# Tuning a minibinder against a YybH family protein

The target is a YybH family protein from Phenylobacterium sp.

Target sequence: MRSEIEATLAKWVEAYGRQDPAALAALYTPDALFFGGSGGLYRGQDGARAYFSAMPTRVKPSMVFRDVTLMPLGEDAVNVAMIGAAGAEGADPRDIRFSQTHVRTPDGWRIASHHGSVG

Starting binder sequence: SKEFKKAVKKMSKEEQEELMEIYADLIEEVQEQVEEAEKSGADPKVTEALKRLLKKLQNQYLDILLIKQGPDN

The predicted pose of the binder on its target:
């Protein structure tokens, strides 16, 4: 479980740094619930893709997760909390608090619920 | 600053994108000025002022980025 969740998070970080909304969206379930911060709810892979598609082409963003904490809900679901150090070249990083639910699907683990907020 | 973030949050997504392009241009230009100041041995006070400006621009750029990716305005 832990290694599979960490692999999913590593894919998330890699896709985020490449500014690849399609790769990020593929890590979510088709009907995922997605909050990026205070504001509206994004839904599904299309919602996640729309959220991440706002990235400017000249920015090289980064995310480094720390304090990754798992709370299993059974064999096929886990709540995950972590701090993400959000960066861009030269800037002082900003901490983002993440809360996610990961679920086992036939295609592997996917994010079913996501909330990330500055703070 | 909180005032800066409030101003950015009031902008449309299109305006935020345009602002980010302006900041990327400014960062590039100030980076070149810092490099030239260091290479030429400019007055240390001038070099430090340029570095402070560069850091401020970079921090503001990250703040705009995170607001643009974050909640709808």
């Amino acid at each position: 479980m832990r290694s599979e969740i960490e692999a999913t998070l590593a894919k998330w970080v890699e896709a985020y740094g490449r500014q690849d909304p399609a790769a990020l969206a593929a890590l979510y379930t088709p009907d995922a619930l997605f909050f990026g911060g205070s504001g509206g709810l994004y839904r599904g892979q299309d919602g996640a893709r729309a959220y991440f598609s706002a990235m400017p082409t000249r920015v090289k963003p980064s995310m480094v997760f720390r304090d990754v904490t798992l709370m299993p809900l059974g064999e096929d679901a886990v709540n995950v909390a972590m701090i993400g150090a959000a960066g861009a070249e030269g800037a002082d990083p900003r901490d983002i608090r993440f809360s996610q639910t990961h679920v086992r699907t036939p295609d592997g683990w996917r994010i079913a619920s996501h909330h990330g907020s500055v703070g | 600053s909180k005032e800066f973030k409030k101003a950015v949050k009031k902008m449309s997504k299109e305006e935020q994108e345009e602002l980010m392009e302006i900041y990327a241009d400014l960062i590039e230009e100030v980076q070149e000025q810092v490099e030239e100041a260091e290479k030429s041995g400019a007055d240390p006070k001038v070099t430090e002022a340029l570095k402070r400006l560069l850091k401020k621009l970079q921090n503001q750029y990250l703040d705009i980025l995170l607001i643009k990716q974050g909640p709808d305005n």

All structures and outcomes described here come from computation, and none has been measured in the laboratory.

## Round 1: M20→L/Q58→R/D72→S

With M20→L/Q58→R/D72→S, predicted binding is essentially unchanged. On the binder's second helix, L20 only grazes target P56, where methionine rested against it. On the third helix, R58 lies against target G90 and A91 just as glutamine did. In the tail, S72 gives up a faint contact with target G39 and Y42. Binder K55 also loses its hydrogen bond to the target G90 backbone. The starting sequence remains the working design.

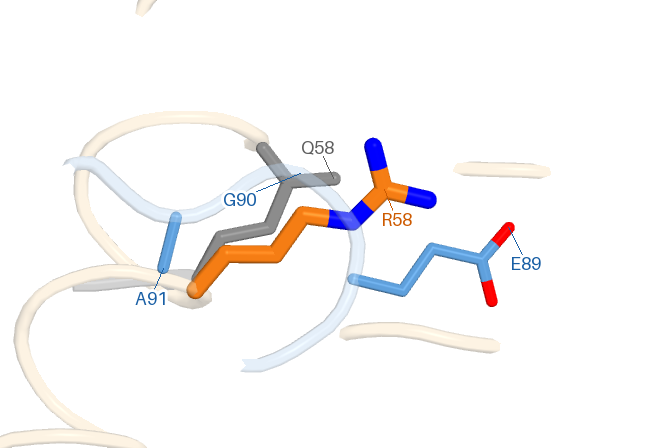
Q58→R beside target E89, G90 and A91, with the old side chain in gray, the new one in orange and target residues in blue. Here and below, any dashes link polar atoms that lie close in one sampled model; the discussion ignores those that don't recur across predictions.

## Round 2: Q69→P

The Q69→P variant is predicted to bind more tightly and becomes the working design. Just past the third helix, glutamine hydrogen-bonded to target Y16 and leaned on Y51, with a backbone hydrogen bond there too. Proline trades these for contact with target S38, which binder P71 leaves. Binder L66 now reaches target I96, and the backbones of binder I67 and G70 hydrogen-bond to target S38 and Y42, respectively. Proline restricts backbone rotation, so the benefit may come from repositioning its neighbours.

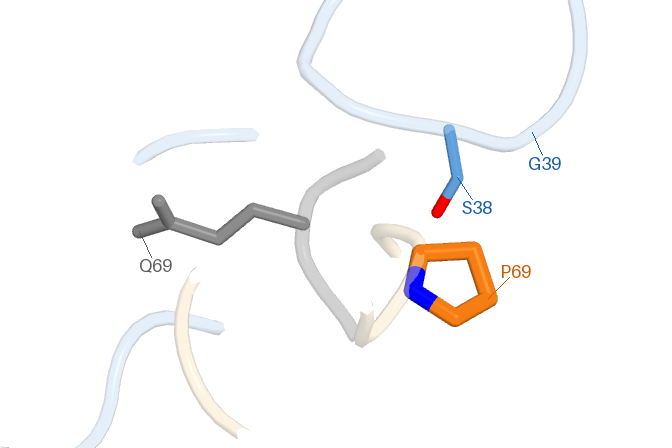
Q69→P near target S38 and G39, with the old binder superimposed on the new pose.

## Round 3: L65→F

L65→F leaves the modelled interaction about as strong as before and is not kept. Leucine on the third helix touches target M55 and P56, and the larger phenylalanine extends to P61 as well. Binder P69 gains target Y51 and M55, but binder L66, G70 and P71 lose their links to target V118, Y42 and A50, respectively. The gains and losses plausibly cancel.

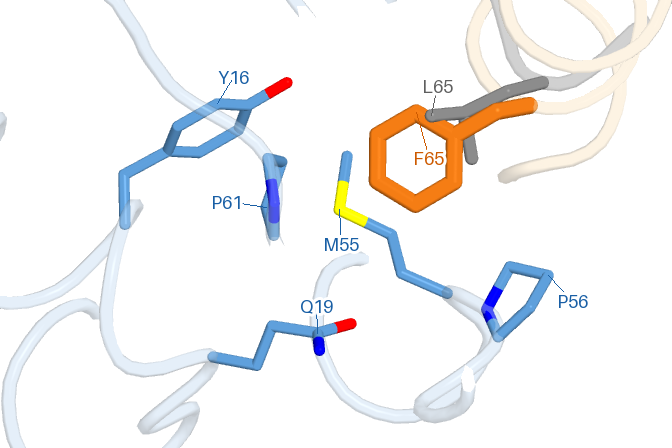
L65→F among target Y16, Q19, M55, P56 and P61.

## Round 4: A24→S/D63→K/L66→T

Predicted binding becomes far weaker with A24→S/D63→K/L66→T, and the set is discarded. In the working design, A24 touches target R58, D63 forms a salt bridge with target R94, and L66 nestles among target A86, R94, I96 and V118. The variant cannot be placed reliably, so its contacts are unknown. Lysine could repel the target's R94, and threonine may be too small and polar to replace leucine, but no substitution can be singled out.

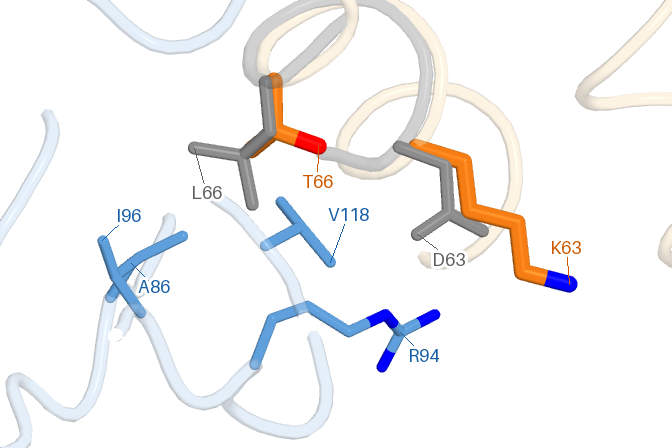
L66→T and D63→K near target A86, R94, I96 and V118, with the variant superimposed on the earlier pose.

## Round 5: N59→R/L66→D/N73→F

N59→R/L66→D/N73→F makes the modelled interaction much weaker, so the working design stands. Binder N59 had hydrogen-bonded to target D92, while the terminal N73 only brushed target L41 and Y42. No trustworthy arrangement emerges for the variant. Likely costs are the loss of asparagine's hydrogen bonds and the introduction of a charge into the largely nonpolar site of binder L66, though their shares cannot be separated.

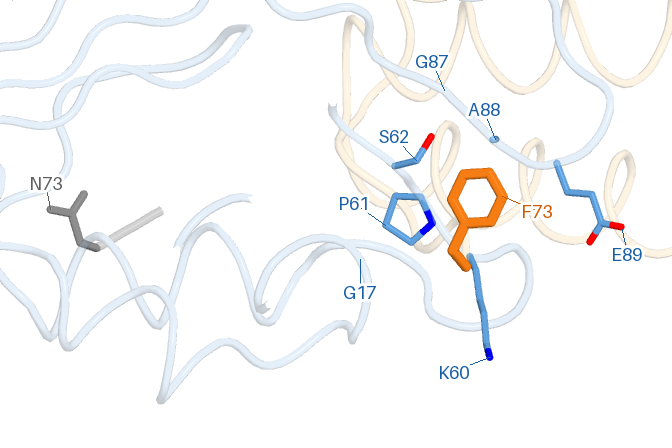
N73→F with the variant overlaid on the earlier pose, showing target G17, K60, P61, S62, G87, A88 and E89.

## Round 6: N59→M

With N59→M alone, the binder is predicted to bind far more weakly, and the substitution is dropped. Asparagine on the third helix hydrogen-bonds to both the backbone and the side chain of target D92. Methionine has no amide to do this, and the variant's position on the target is uncertain. The polar pairing therefore looks like an anchor, which would also fit round 5.

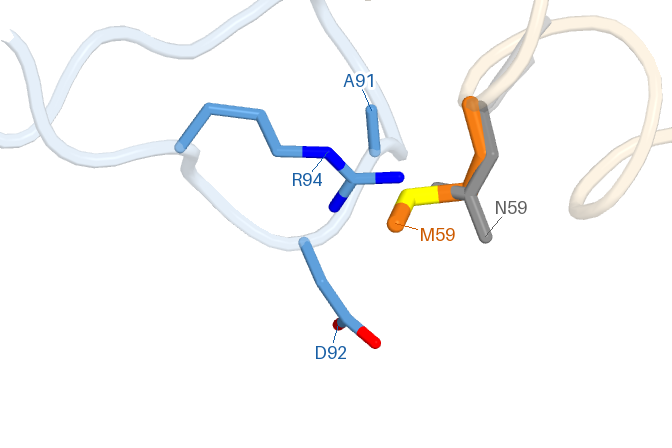
N59→M beside target A91, D92 and R94.

## Round 7: Y61→F

The modelled interaction gets weaker with Y61→F, so tyrosine stays. Either ring on the third helix lies against target V59, and phenylalanine adds T57. Binder K68 gains contacts with target S38 and Y51, but binder A24 and L65 part from target R58 and P56, and binder I67 loses its backbone hydrogen bond to S38. Removing the hydroxyl seems to shift how the binder sits, although the ring's own contacts do not explain why.

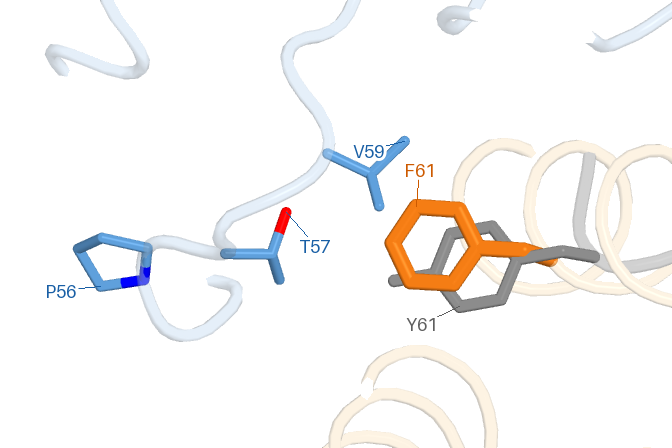
Y61→F next to target P56, T57 and V59.

## Round 8: K68→M

K68→M makes no appreciable difference to predicted binding and is not carried forward. At the end of the third helix, lysine only skims target S38 and A54, whereas methionine settles against target P56. Binder Y61 gains a hydrogen bond to the target V59 backbone, and binder L62 and P69 add packing, while binder P71 loses a backbone hydrogen bond to target Y42. Extra contacts need not bring a predicted gain.

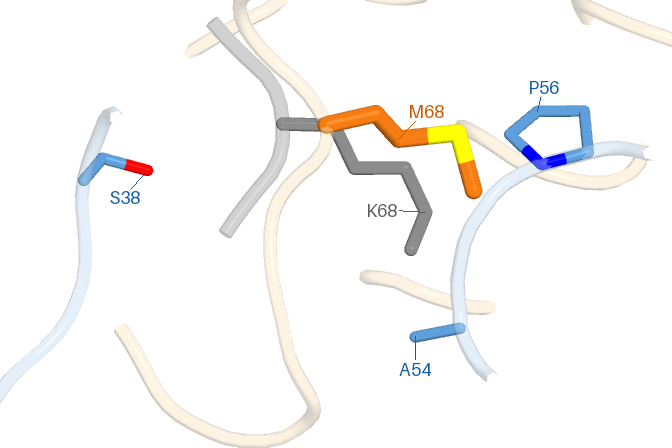
K68→M near target S38, A54 and P56.

## Round 9: M20→L/A24→G/E28→K

The M20→L/A24→G/E28→K variant is predicted to bind more weakly and is set aside. Binder L20 still meets target P56, but the second helix loosens around target R58: binder G24 and K28 hardly reach it, and the salt bridges from binder E28 and E21 disappear. A positive charge near arginine and a flexible glycine within a helix are both plausible causes.

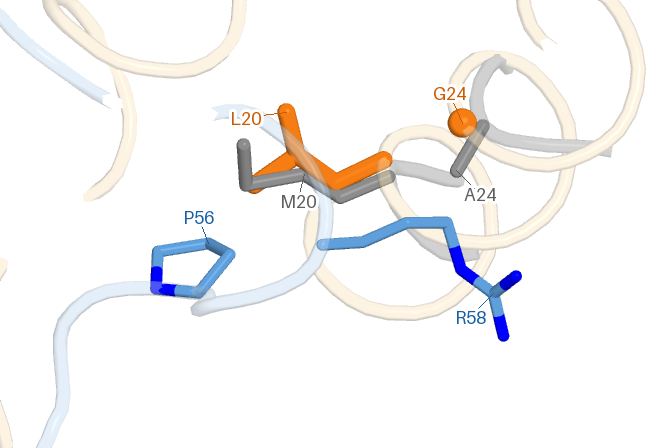
A24→G and M20→L facing target P56 and R58.

## Round 10: A24→W/K68→Y/P69→M

With A24→W/K68→Y/P69→M, the modelled interaction gets much stronger, and all three substitutions enter the working design. Binder W24 offers target R58 a broad ring in place of a methyl group, and aromatic faces generally suit arginine. Binder Y68, like the lysine before it, makes only glancing contact. Where proline touched target S38, M69 lies against target Y51, A54 and M55 and makes a backbone hydrogen bond to Y51.

Binder G70 also gains a backbone-to-backbone hydrogen bond with target S38. Together these changes appear to outweigh the loss of binder E28's salt bridge to target R58 and of binder L66's contacts with target A86 and I96. The credit belongs to the set as a whole.

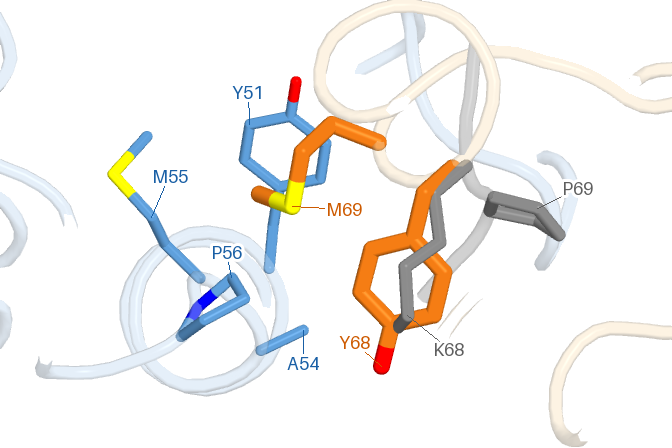
P69→M and K68→Y by target Y51, A54, M55 and P56, with the old binder overlaid on the new pose.

## Round 11: Q31→L/Y61→W

Q31→L/Y61→W sharply weakens predicted binding, leaving the working design as it is. Binder position 31, on the second helix, has no lasting target contact in either form. Binder W61 keeps tyrosine's contact with target V59 and adds A88, but binder G70 loses its backbone pairing with target S38. The bulkier ring may disturb the fit, consistent with the sensitivity seen in round 7, though an effect of L31 cannot be excluded.

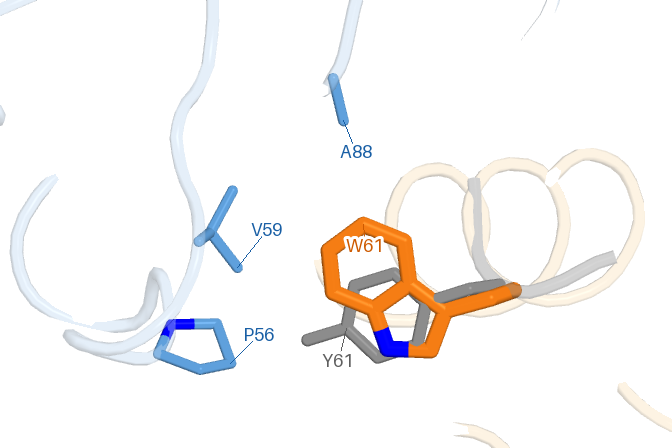
Y61→W beside target P56, V59 and A88.

## Round 12: P71→Y

The binder carrying P71→Y is predicted to bind much more weakly, so proline is retained. Proline in the tail sits lightly by target G36, G37 and S38. Tyrosine instead reaches target I96, F98 and G116 and pairs its backbone with that of V118. Binder M69 loses target A54, and binder D72 moves from target S38 to V118. These contacts do not account for so large a drop; perhaps proline's rigidity helps organize the tail.

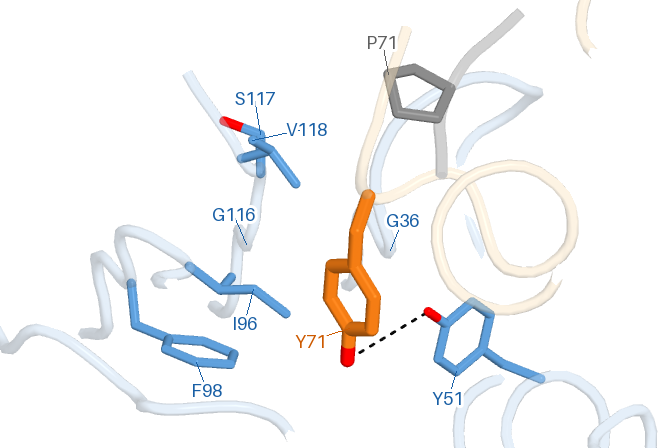
P71→Y near target I96, F98, G116 and V118, with the old binder superimposed on the new pose.

## Round 13: L65→F/D72→I

L65→F/D72→I strengthens the modelled interaction, and the pair joins the working design. Binder F65 keeps leucine's contacts with target P56 and V59 and adds M55 and P61. In the tail, an aspartate against target S38 gives way to an isoleucine against target V118, a good nonpolar match. Binder Y68 also gains a hydrogen bond to the target A54 backbone. Since L65→F was neutral in round 3, the gain may come from I72 or from phenylalanine fitting better among its new neighbours.

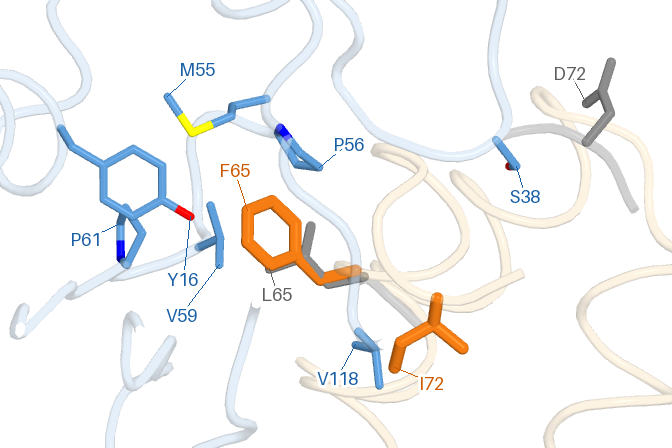
L65→F and D72→I with target S38, M55, P56, V59, P61 and V118.

## Round 14: Q58→N

Predicted binding holds about level with Q58→N, which is not adopted. The shorter amide still rests on target G90 and A91. Binder W24 and L62 lose touch with target K60 and P93, and binder K55 loses its hydrogen bond to the target G90 backbone. Taken with round 1, this suggests that binder position 58 is tolerant and that the K55 hydrogen bond is dispensable.

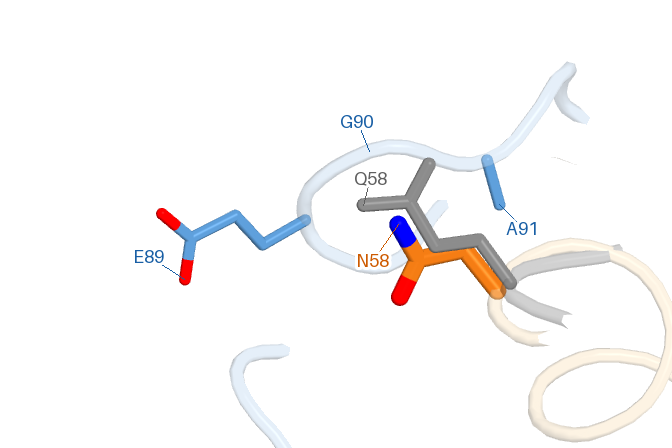
Q58→N alongside target E89, G90 and A91.

## Round 15: Y61→F/F65→E

The modelled interaction gets far weaker with Y61→F/F65→E, and neither substitution is kept. Binder F61 still meets target V59, but E65 retains only target P56 from the patch that phenylalanine covered. Binder Y68's hydrogen bond to target A54 also goes. A carboxylate probably suits this nonpolar surface poorly, although Y61→F was unfavorable alone in round 7 and may share the blame.

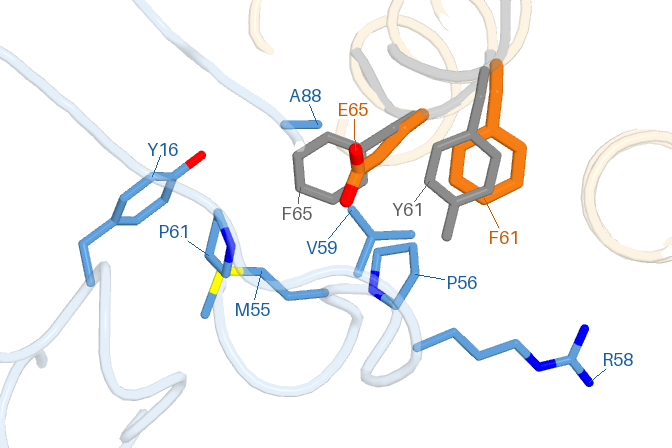
F65→E and Y61→F among target M55, P56, V59, P61 and A88.

## Round 16: D25→N/D63→Y/M69→I

The D25→N/D63→Y/M69→I variant is predicted to bind far more weakly, so the working design is unchanged. Binder D25 and D63 had formed salt bridges with target R58 and R94. Now N25 makes no persistent contact, and Y63 merely leans on R94. Binder I69 preserves methionine's contacts with target Y51 and M55, although neighbouring G70 loses its hydrogen bonding to target S38. The missing charge pairs are a likely explanation, but they are not tested separately.

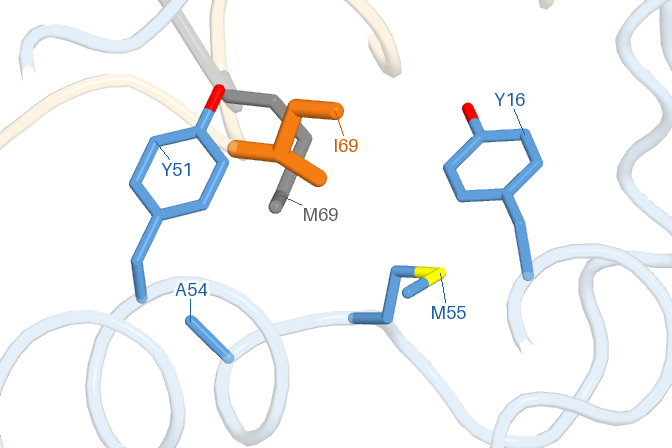
M69→I near target Y16, Y51, A54 and M55.

## What the target wants from a binder

The best design overall comes from round 13. It differs from the start by A24→W/L65→F/K68→Y/Q69→M/D72→I and is predicted to bind far more tightly, with a confidently modelled interface.

Final binder sequence: SKEFKKAVKKMSKEEQEELMEIYWDLIEEVQEQVEEAEKSGADPKVTEALKRLLKKLQNQYLDIFLIYMGPIN

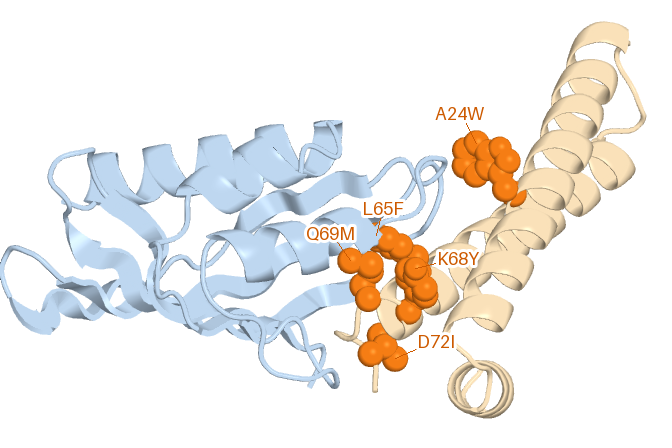
The final complex, with the target in pale blue, the binder in pale orange and side chains that differ from the start as orange spheres.

The predictions favor keeping the binder's polar anchors: asparagine at 59 to hydrogen-bond with target D92, and acidic residues at 21 and 25 for target R58 and at 63 for target R94. Of these, only N59 is tested alone. Binder W24 supplies an aromatic face for target R58, and binder K55 pairs with target D92.

Along the third helix, the models favor nonpolar and aromatic side chains: tyrosine at 61 against target V59, leucine or phenylalanine at 65 around target P56, and leucine at 66 by target A86 and R94. Binder L62, never varied, nestles against the target stretch from G87 to R94. The favored end of the binder has Y68 by target A54, M69 against target Y51 and M55, G70 pairing with the target S38 backbone, proline at 71, and isoleucine at 72 against target V118. Several of these arrive in groups, so their individual worth is uncertain.

The predictions argue against placing charges at binder positions 65 or 66, neutralizing or reversing the acids that pair with the target's arginines, and making the tested replacements of binder N59, Y61 or P71, even when a new side chain touches more of the target. Binder position 58 appears more forgiving.